A proline in an exposed loop, just beyond the end of a polar helix, marked the site where a 122-residue nanobody (VHH) was modeled against a STAS domain-containing protein from Balneolaceae. All structures were computed rather than measured, so every effect on binding should be read as a prediction.

Target sequence: MNIIDTHKEGQVLSVTIHSHFNLRTKNKIESRLTPGINKLTINLINCNFIDSEGVIFLHEWLKSGNDLLLKKPPPIFFEILEILELDDLWDLENIIIN

Starting nanobody: QVQLVESGGGLVQAGGSLRLSCAASGLTFSLYNLGWFRQAPGKEREFVAAIDLEGEPEYADSVKGRFTISRDNSKNTQYLQMNSLKPEDTAVYYCAALNALLGDFGSRTIYWGQGTQVTVSS

Modelled complex:
């Protein structure tokens, strides 16, 4: 079973996560992140869990000046953002797609 | 103490070929996503080619079908085979490596080589 599916087009990596967004999933995404990629689109419709490793990875991605789109993040994602005090730092209106 | 060293640049006639190499010390390429960028005088550095840890290559539209990126992890080296060279390929070519190590909490740092000049005469 693939834990993620990925597709590259131009400078965009598109990812669908099929269970958990954790350290293992993060590392699989990173194995596809070549130097020319500057936008990450992650579909979380089938993902019911994300931990701090997933959220910290996304924060570091944004901090590097890259673009991020998240589709249908689970409720726990917003709880982690609040705990890590990132909910005011991220431009959630432009990052999250429901 | 990380060092990426490009070689294989030079002067070549239009239609000719060159093979660029980039050897690394202080890091292990098998743990890195790799690429090549180029910068012509008065222009911004632009993407040329990349190869990820899964071995999948990608190319800028301007070089597709003419350039081939590859890696040899046993020699800690990546390569750019450049065929059917055109004067517009004239630039300094830079080796790039992006860390994909597990558990690295640092910034996403791209390591750059010093560059090698490629000049294509008409």
């Amino acid at each position: 079973m693939n834990i993620i599916d990925t597709h590259k087009e131009g400078q965009v990596l598109s990812v669908t996560i099929h269970s958990h967004f954790n350290l293992r999933t993060k590392n699989k995404i990173e194995s596809r992140l070549t130097p020319g990629i500057n936008k990450l689109t992650i579909n979380l419709i089938n993902c019911n869990f994300i931990d701090s490793e997933g959220v910290i990875f996304l924060h570091e991605w944004l901090k590097s000046g890259n673009d991020l789109l998240l589709k249908k993040p689970p409720p726990i994602f917003f709880e982690i953002l609040e705990i890590l005090e990132l909910d005011d730092l991220w431009d959630l209106e432009n990052i999250i797609i429901n | 103490q990380v060092q990426l060293v490009e070689s294989g640049g030079g002067l070549v006639q239009a239609g000719g070929s060159l093979r660029l190499s980039c050897a690394a010390s202080g890091l292990t390429f098998s743990l890195y996503n790799l690429g090549w960028f180029r910068q012509a005088p008065g222009k911004e550095r632009e993407f040329v080619a990349a190869i990820d840890l899964e071995g999948e290559p990608e190319y800028a539209d301007s070089v597709k079908g003419r350039f081939t990126i590859s890696r040899d992890n046993s020699k800690n080296t990546q390569y750019l085979q450049m065929n059917s060279l055109k004067p517009e390929d004239t630039a300094v070519y830079y080796c790039a490596a992006l860390n994909a190590l597990l558990g690295d909490f640092g910034s996403r740092t791209i390591y750059w080589g010093q560059g090698t000049q490629v000049t294509v005469s008409s």

Residues were numbered sequentially along each chain, not by an antibody scheme. In the starting model, that proline, target P35, lay against binder F37, L98 and I110, while binder A50 and F47 met the flanking target residues T34 and G36. Binder N33 hydrogen-bonded to the target backbone, and acidic CDR2 side chains faced target K8 and R32. Each step was built on and compared with the running best, initially this starting design.

In step 1, D52Q+L101E+L102S was predicted to be strongly damaging. Binder D52 in CDR2 had formed salt bridges with target K8 and R32, whereas L101 and L102 in CDR3 had made little or no contact. The variant could not be placed reliably on the target. Loss of the negative charge at position 52 was a plausible cause, although it was not tested alone.

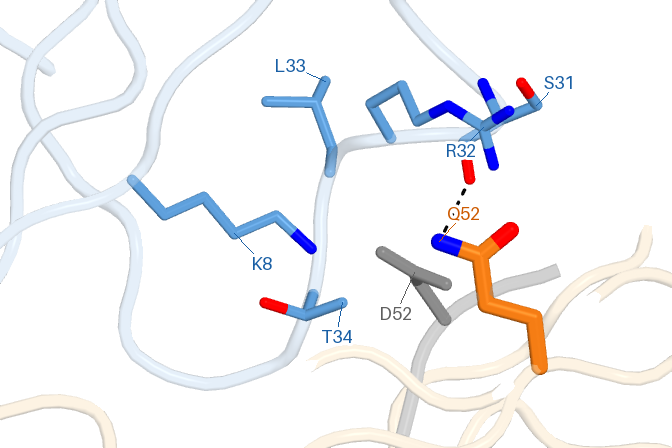
D52Q is shown near target K8 and R32, with the old side chain gray, the new one orange and target residues blue. Only one of the repeated predictions is pictured each time, with dashes for its possible hydrogen bonds; some don't hold up in repeat predictions, and the text doesn't count them.

Step 2, N33W+F105I, was computed to be highly unfavorable. Binder N33 in CDR1 had hydrogen-bonded to the backbone of target E30 and L33, while F105 in CDR3 only grazed target I56 and E60. No dependable binding geometry emerged, perhaps because tryptophan was too large to reproduce the close polar fit of asparagine.

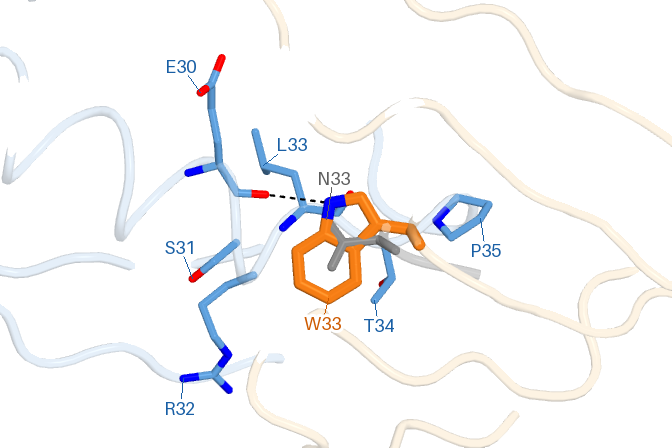
Binder N33W is shown with target E30, L33 and T34.

The step 3 variant, A100P+G103D+F105Y, was predicted to bind much more weakly. In CDR3, A100 had rested against target E30, with G103 and F105 making only marginal contact. The new complex was too uncertain to interpret, though adding a proline and removing a glycine could have restricted the shapes available to the loop.

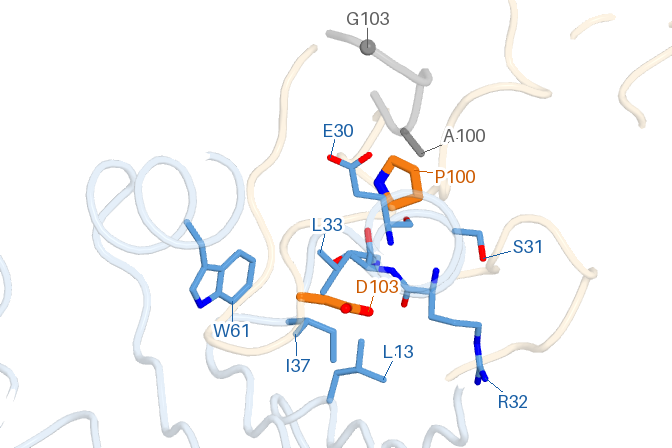
A100P+G103D is overlaid on the earlier pose near target E30 and L33.

In step 4, D52K+L102M+G103A was predicted to destabilize the complex severely. Lysine put a positive charge where binder D52 had paired with target K8 and R32, while both CDR3 substitutions affected peripheral residues. Repulsion was a reasonable inference, but the model gave no reliable arrangement in which to check it.

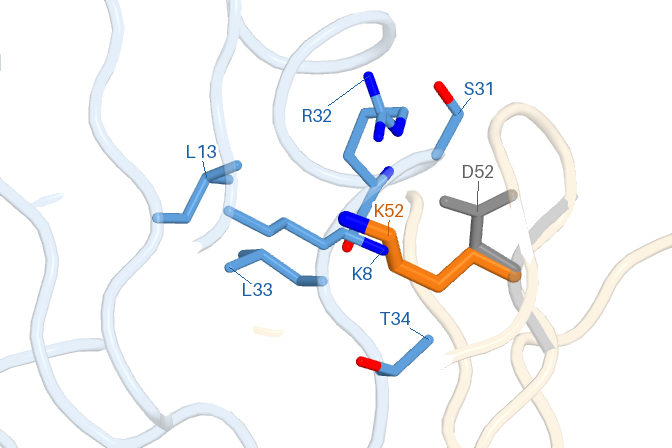
D52K is overlaid on the earlier pose beside target K8 and R32.

Step 5, L53V+R108S, was computed to be unfavorable. Valine in CDR2 still lay against target S31 but lacked the backbone hydrogen bond that L53 had made to it. In CDR3, serine hydrogen-bonded to target S64, replacing the light contacts of arginine across target E30, L33, F57, W61 and S64. The new bond apparently did not offset the combined losses.

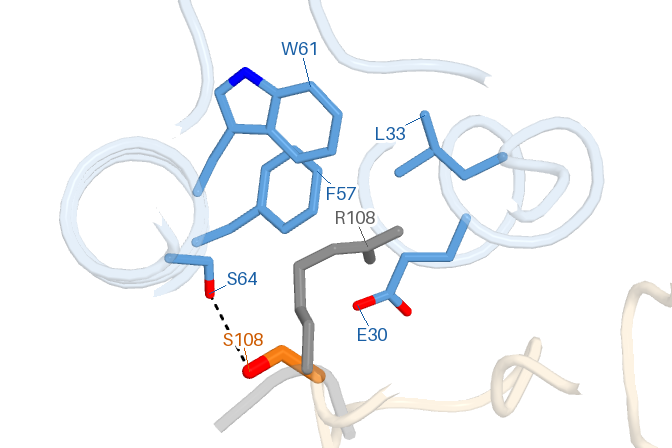
Binder R108S is shown with target E30, L33, W61 and S64.

With G35F+A50F+L101Y in step 6, the nanobody was predicted to bind far worse. Binder G35 in CDR1 had skimmed target P35, A50 in CDR2 had sat against target T34, and L101 had brushed target E30. The variant had no well-defined placement, suggesting that aromatic rings at the two small positions might have crowded the target loop.

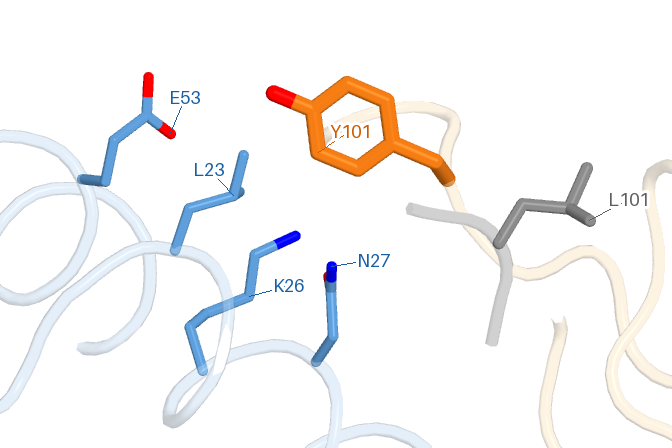
Binder L101Y is shown with target L23, K26 and N27.

Step 7, I51L+D52R, was predicted to be severely damaging. Binder I51 in CDR2 had scarcely reached target T34, but arginine reversed the charge facing target K8 and R32. As with lysine at position 52, no trustworthy complex resulted, consistent with repulsion from this basic patch.

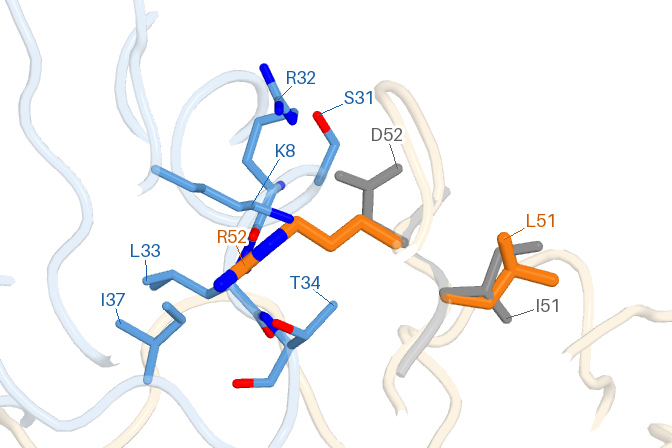
I51L+D52R is overlaid on the earlier pose near target K8, R32 and T34.

In step 8, L34M+L101F+L102S was predicted to stabilize the complex and became the running best. Where binder L101 had only brushed target E30, phenylalanine lay against target N27 and S31. Binder S102 lightly contacted target E30, and M34 in CDR1 remained marginal. The broad ring against the helix offered the likeliest explanation, although its contribution was not isolated.

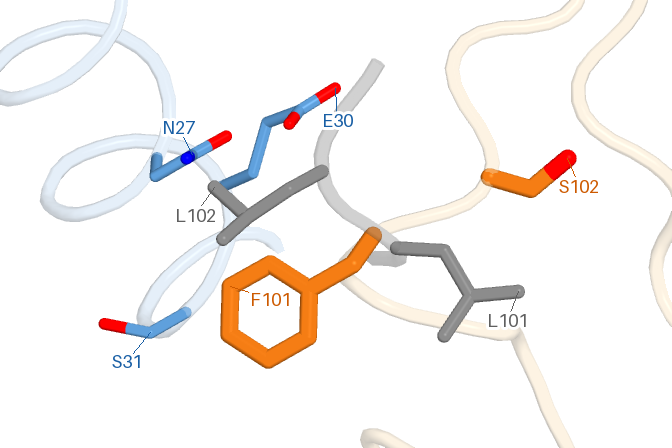
Binder L101F+L102S is shown with target N27, E30 and S31.

The step 9 variant, M34L+L53I+E54D, was predicted to bind more weakly. Binder I53 kept its packing against target S31 but lost the backbone hydrogen bond. The shorter D54 no longer reached target R32, and position 34 stayed peripheral. Packing also disappeared between binder D52 and target R32, and between binder F101 and target N27, suggesting a looser fit along the helix.

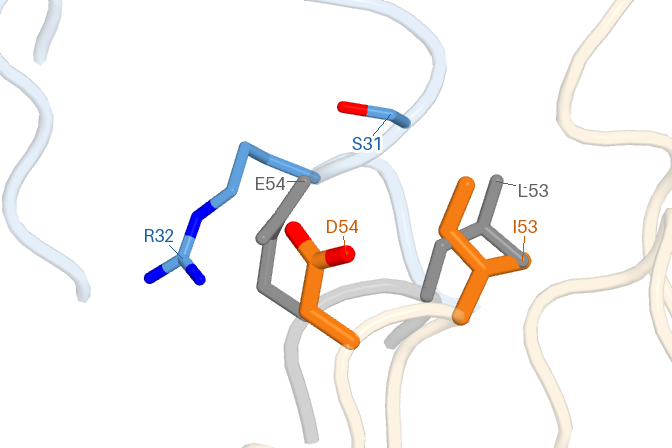
Binder L53I+E54D is shown with target S31 and R32.

Step 10, M34L+E58N+S107R, was computed to be favorable and was carried forward, restoring the original L34. In CDR2, N58 gave up the salt bridge of glutamate to target K8 but packed against that lysine, kept the hydrogen bond to target T34 and added one to the backbone of target G10. Binder E56 now paired with target K8, and binder S102 hydrogen-bonded to target K26, while R107 in CDR3 made no persistent contact. These gains seemingly outweighed the losses, which included the backbone bond from binder L53 to target S31.

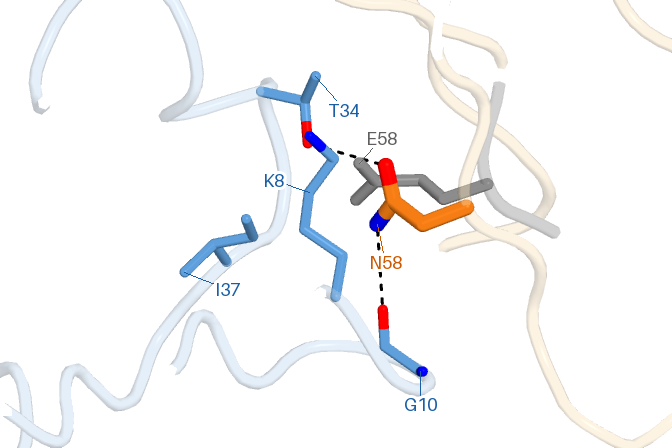
Binder E58N is shown with target K8, G10 and T34.

In step 11, G35D+N58S was predicted to destabilize the complex greatly. Serine lost the hydrogen bonds of N58 to target G10 and T34, probably for lack of reach. Binder D35 met target P35 and bonded to the backbone of target G36, but binder F37 lost its packing against the proline. Contacts from binder F101 and S102 to the helix were also reduced.

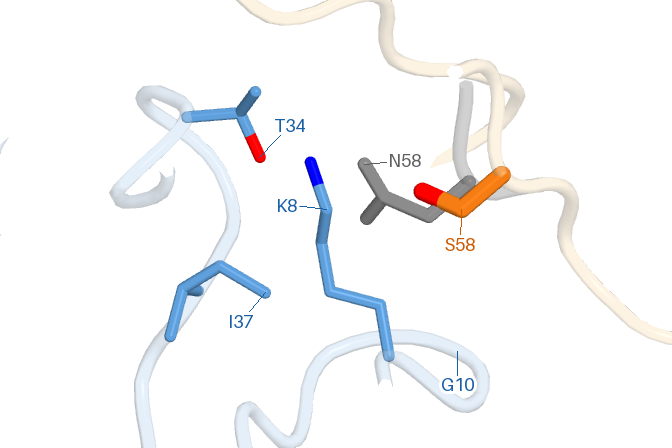
Binder N58S is shown with target K8, G10 and T34.

Step 12, L34V+E56L+I110Y, was predicted to be tolerated, with no clear change, and was not retained. Leucine in CDR2 exchanged the salt bridges of E56 with target K8 and R32 for a backbone hydrogen bond to K8, and binder D52 also lost its bridge to R32. Y110 in CDR3 packed against target P35 and bonded to the backbone of target G36, while V34 remained marginal. Gains at the loop may have balanced the lost charge pairs.

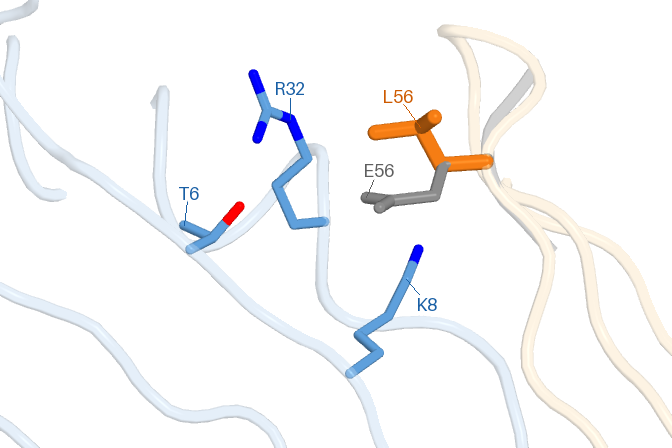
Binder E56L is shown with target T6, K8 and R32.

With N58D+F101Q in step 13, the nanobody was predicted to bind much worse, and its position on the target became uncertain. Aspartate lacked the hydrogen-bond donor of N58, which had engaged target G10 and T34, and glutamine removed the ring lying against target N27 and S31. Either substitution, or both, could have been responsible.

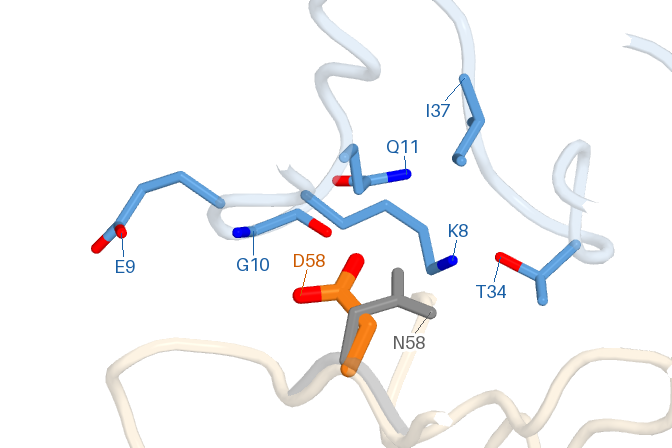
N58D is overlaid on the earlier pose near target K8, G10 and T34.

Step 14, L34M+Y59W, was computed to be roughly neutral and left the running best unchanged. Before and after, binder position 34 only grazed target P35, and position 59 in CDR2 only grazed target G10. Such limited involvement probably explained the tolerance.

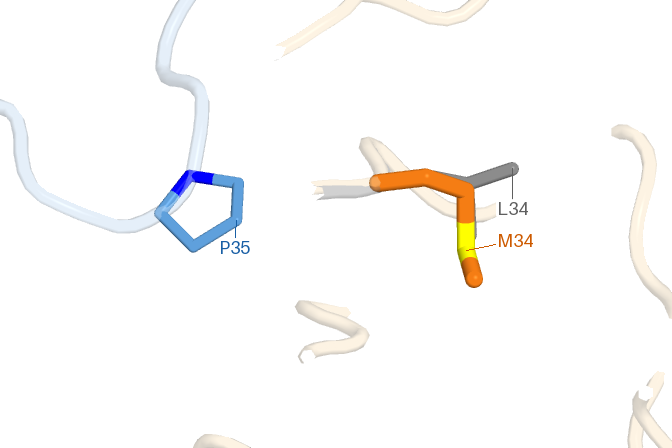
Binder L34M is shown with target P35.

In step 15, D52P+E56D+P57V was predicted to be highly damaging. Binder P52 touched target R32 and T34 but could not form salt bridges, the shorter D56 hardly reached target K8, and position 57 stayed out of contact. Both D52 and E56 had paired with target K8 and R32. New backbone bonds to target S31 and a bridge from binder E54 to target K28 apparently could not replace that network.

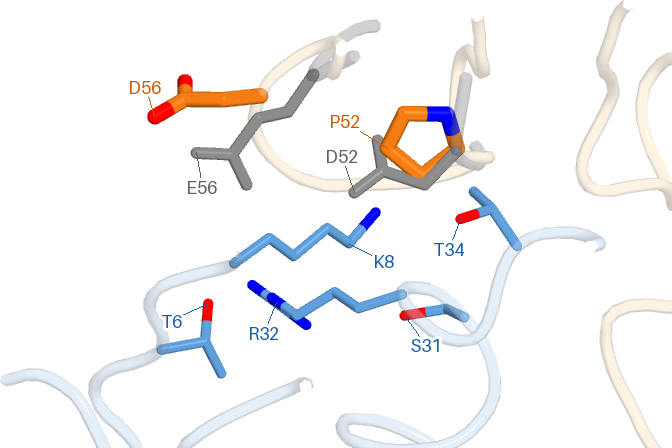
Binder D52P+E56D is shown with target K8, R32 and T34.

The step 16 variant, L53I+D104S, was predicted to bind more tightly and became the running best. Binder D104 in CDR3 had lacked a stable contact, whereas serine hydrogen-bonded to target E53. Neighboring binder F105 gained packing against target S52 and E53 and a backbone hydrogen bond to the latter. Removing a negative charge may have let the loop approach this glutamate. Binder I53 lay against target S31 as leucine had, though the substitutions were not tested separately.

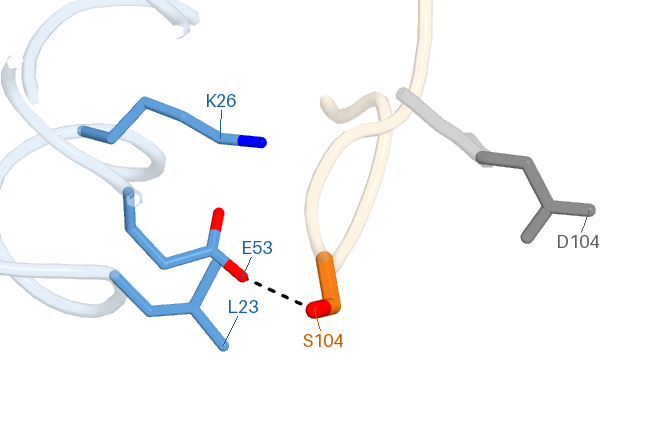
D104S is shown near target L23, K26 and E53, with the old binder overlaid on the new pose.

Step 17, N33L+D52E+F105Y, was computed to be strongly unfavorable. Leucine still touched target T34 but lost the hydrogen bonds of binder N33 to the backbone of target E30, S31 and L33. Binder Y105 kept contact with target I56 while losing target S52 and E53. Because binder E52 retained its salt bridges, preserving that charge appeared insufficient when the other contacts were disrupted.

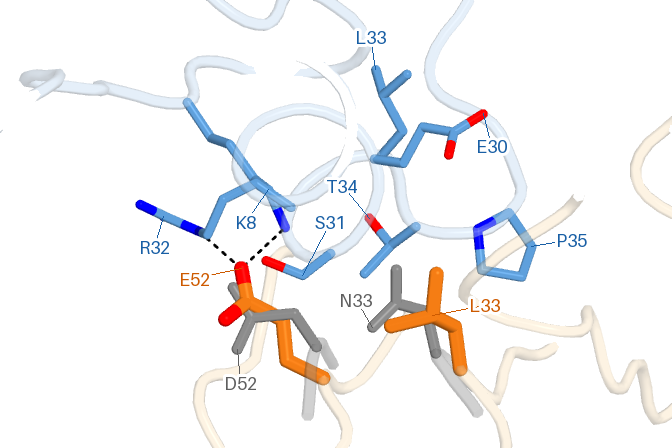
Binder N33L+D52E is shown with target K8, E30, R32 and T34.

In step 18, I53E+R107K+R108L was predicted to destabilize the complex. In the running best, binder R107 had paired with target E60, and binder R108 had packed against target E30 and L33 and bonded to their backbone. Neither replacement held a steady contact. The new binder glutamate formed a salt bridge with target R32, which seemingly did not compensate for the reach and hydrogen bonding of the arginines.

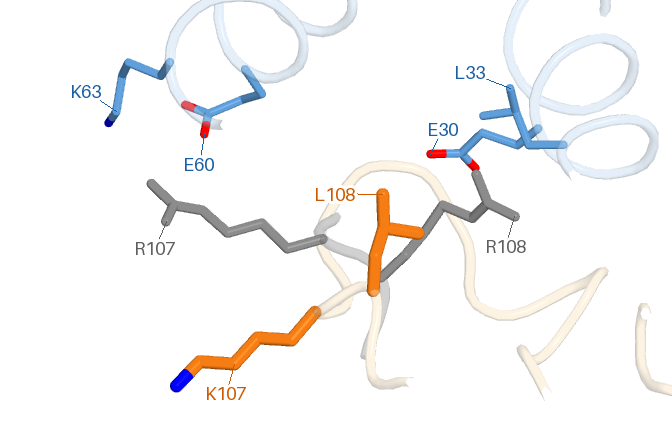
Binder R107K+R108L is shown with target E30, L33, E60 and K63.

With E54D+F105N+R108Y in step 19, the nanobody was predicted to bind worse. Binder D54 gained a salt bridge to target R32, but N105 lost the contacts of phenylalanine with target S52, E53 and I56, and Y108 merely skimmed target E30. Again, an added CDR2 charge pair appeared unable to offset losses in CDR3.

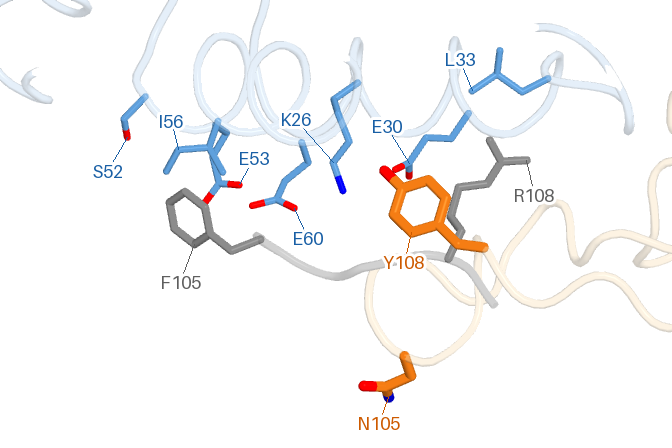
Binder F105N+R108Y is shown with target E30, L33, E53 and I56.

The best design overall came from step 16. It carried L53I+E58N+L101F+L102S+D104S+S107R relative to the start, had a confidently modeled interface and was predicted to bind far better than the starting nanobody.

Final nanobody: QVQLVESGGGLVQAGGSLRLSCAASGLTFSLYNLGWFRQAPGKEREFVAAIDIEGEPNYADSVKGRFTISRDNSKNTQYLQMNSLKPEDTAVYYCAALNAFSGSFGRRTIYWGQGTQVTVSS

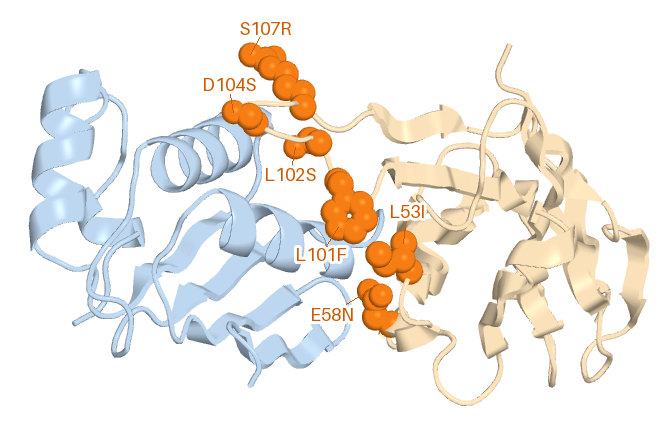
The final complex is shown with the target pale blue, the binder pale orange and side chains that differ from the start as orange spheres.

Taken together, the predictions favored a binder that enclosed the target T34–G36 loop with hydrophobic F37 and L98, kept small residues at positions 35 and 50, and used the compact amides of N33 and N58 to hydrogen-bond to exposed target backbone. Opposite target K8 and R32, they favored an acidic CDR2 centered on D52, with E56 more replaceable. In CDR3, the preferred pattern placed phenylalanines at 101 and 105 against the target helices, serines at 102 and 104 beside target K26, E30 and E53, and arginines at 107 and 108 toward target E60 and the backbone of target E30 and L33.

The predictions disfavored designs that removed or reversed the charge at binder position 52, put hydrophobic residues at 33, enlarged 35 or 50, replaced N58 with serine or aspartate, or gave up R108. Hydrophobic exchanges at binder positions 34 and 59 appeared tolerated. Because every step combined substitutions, these preferences for individual positions remained inferences.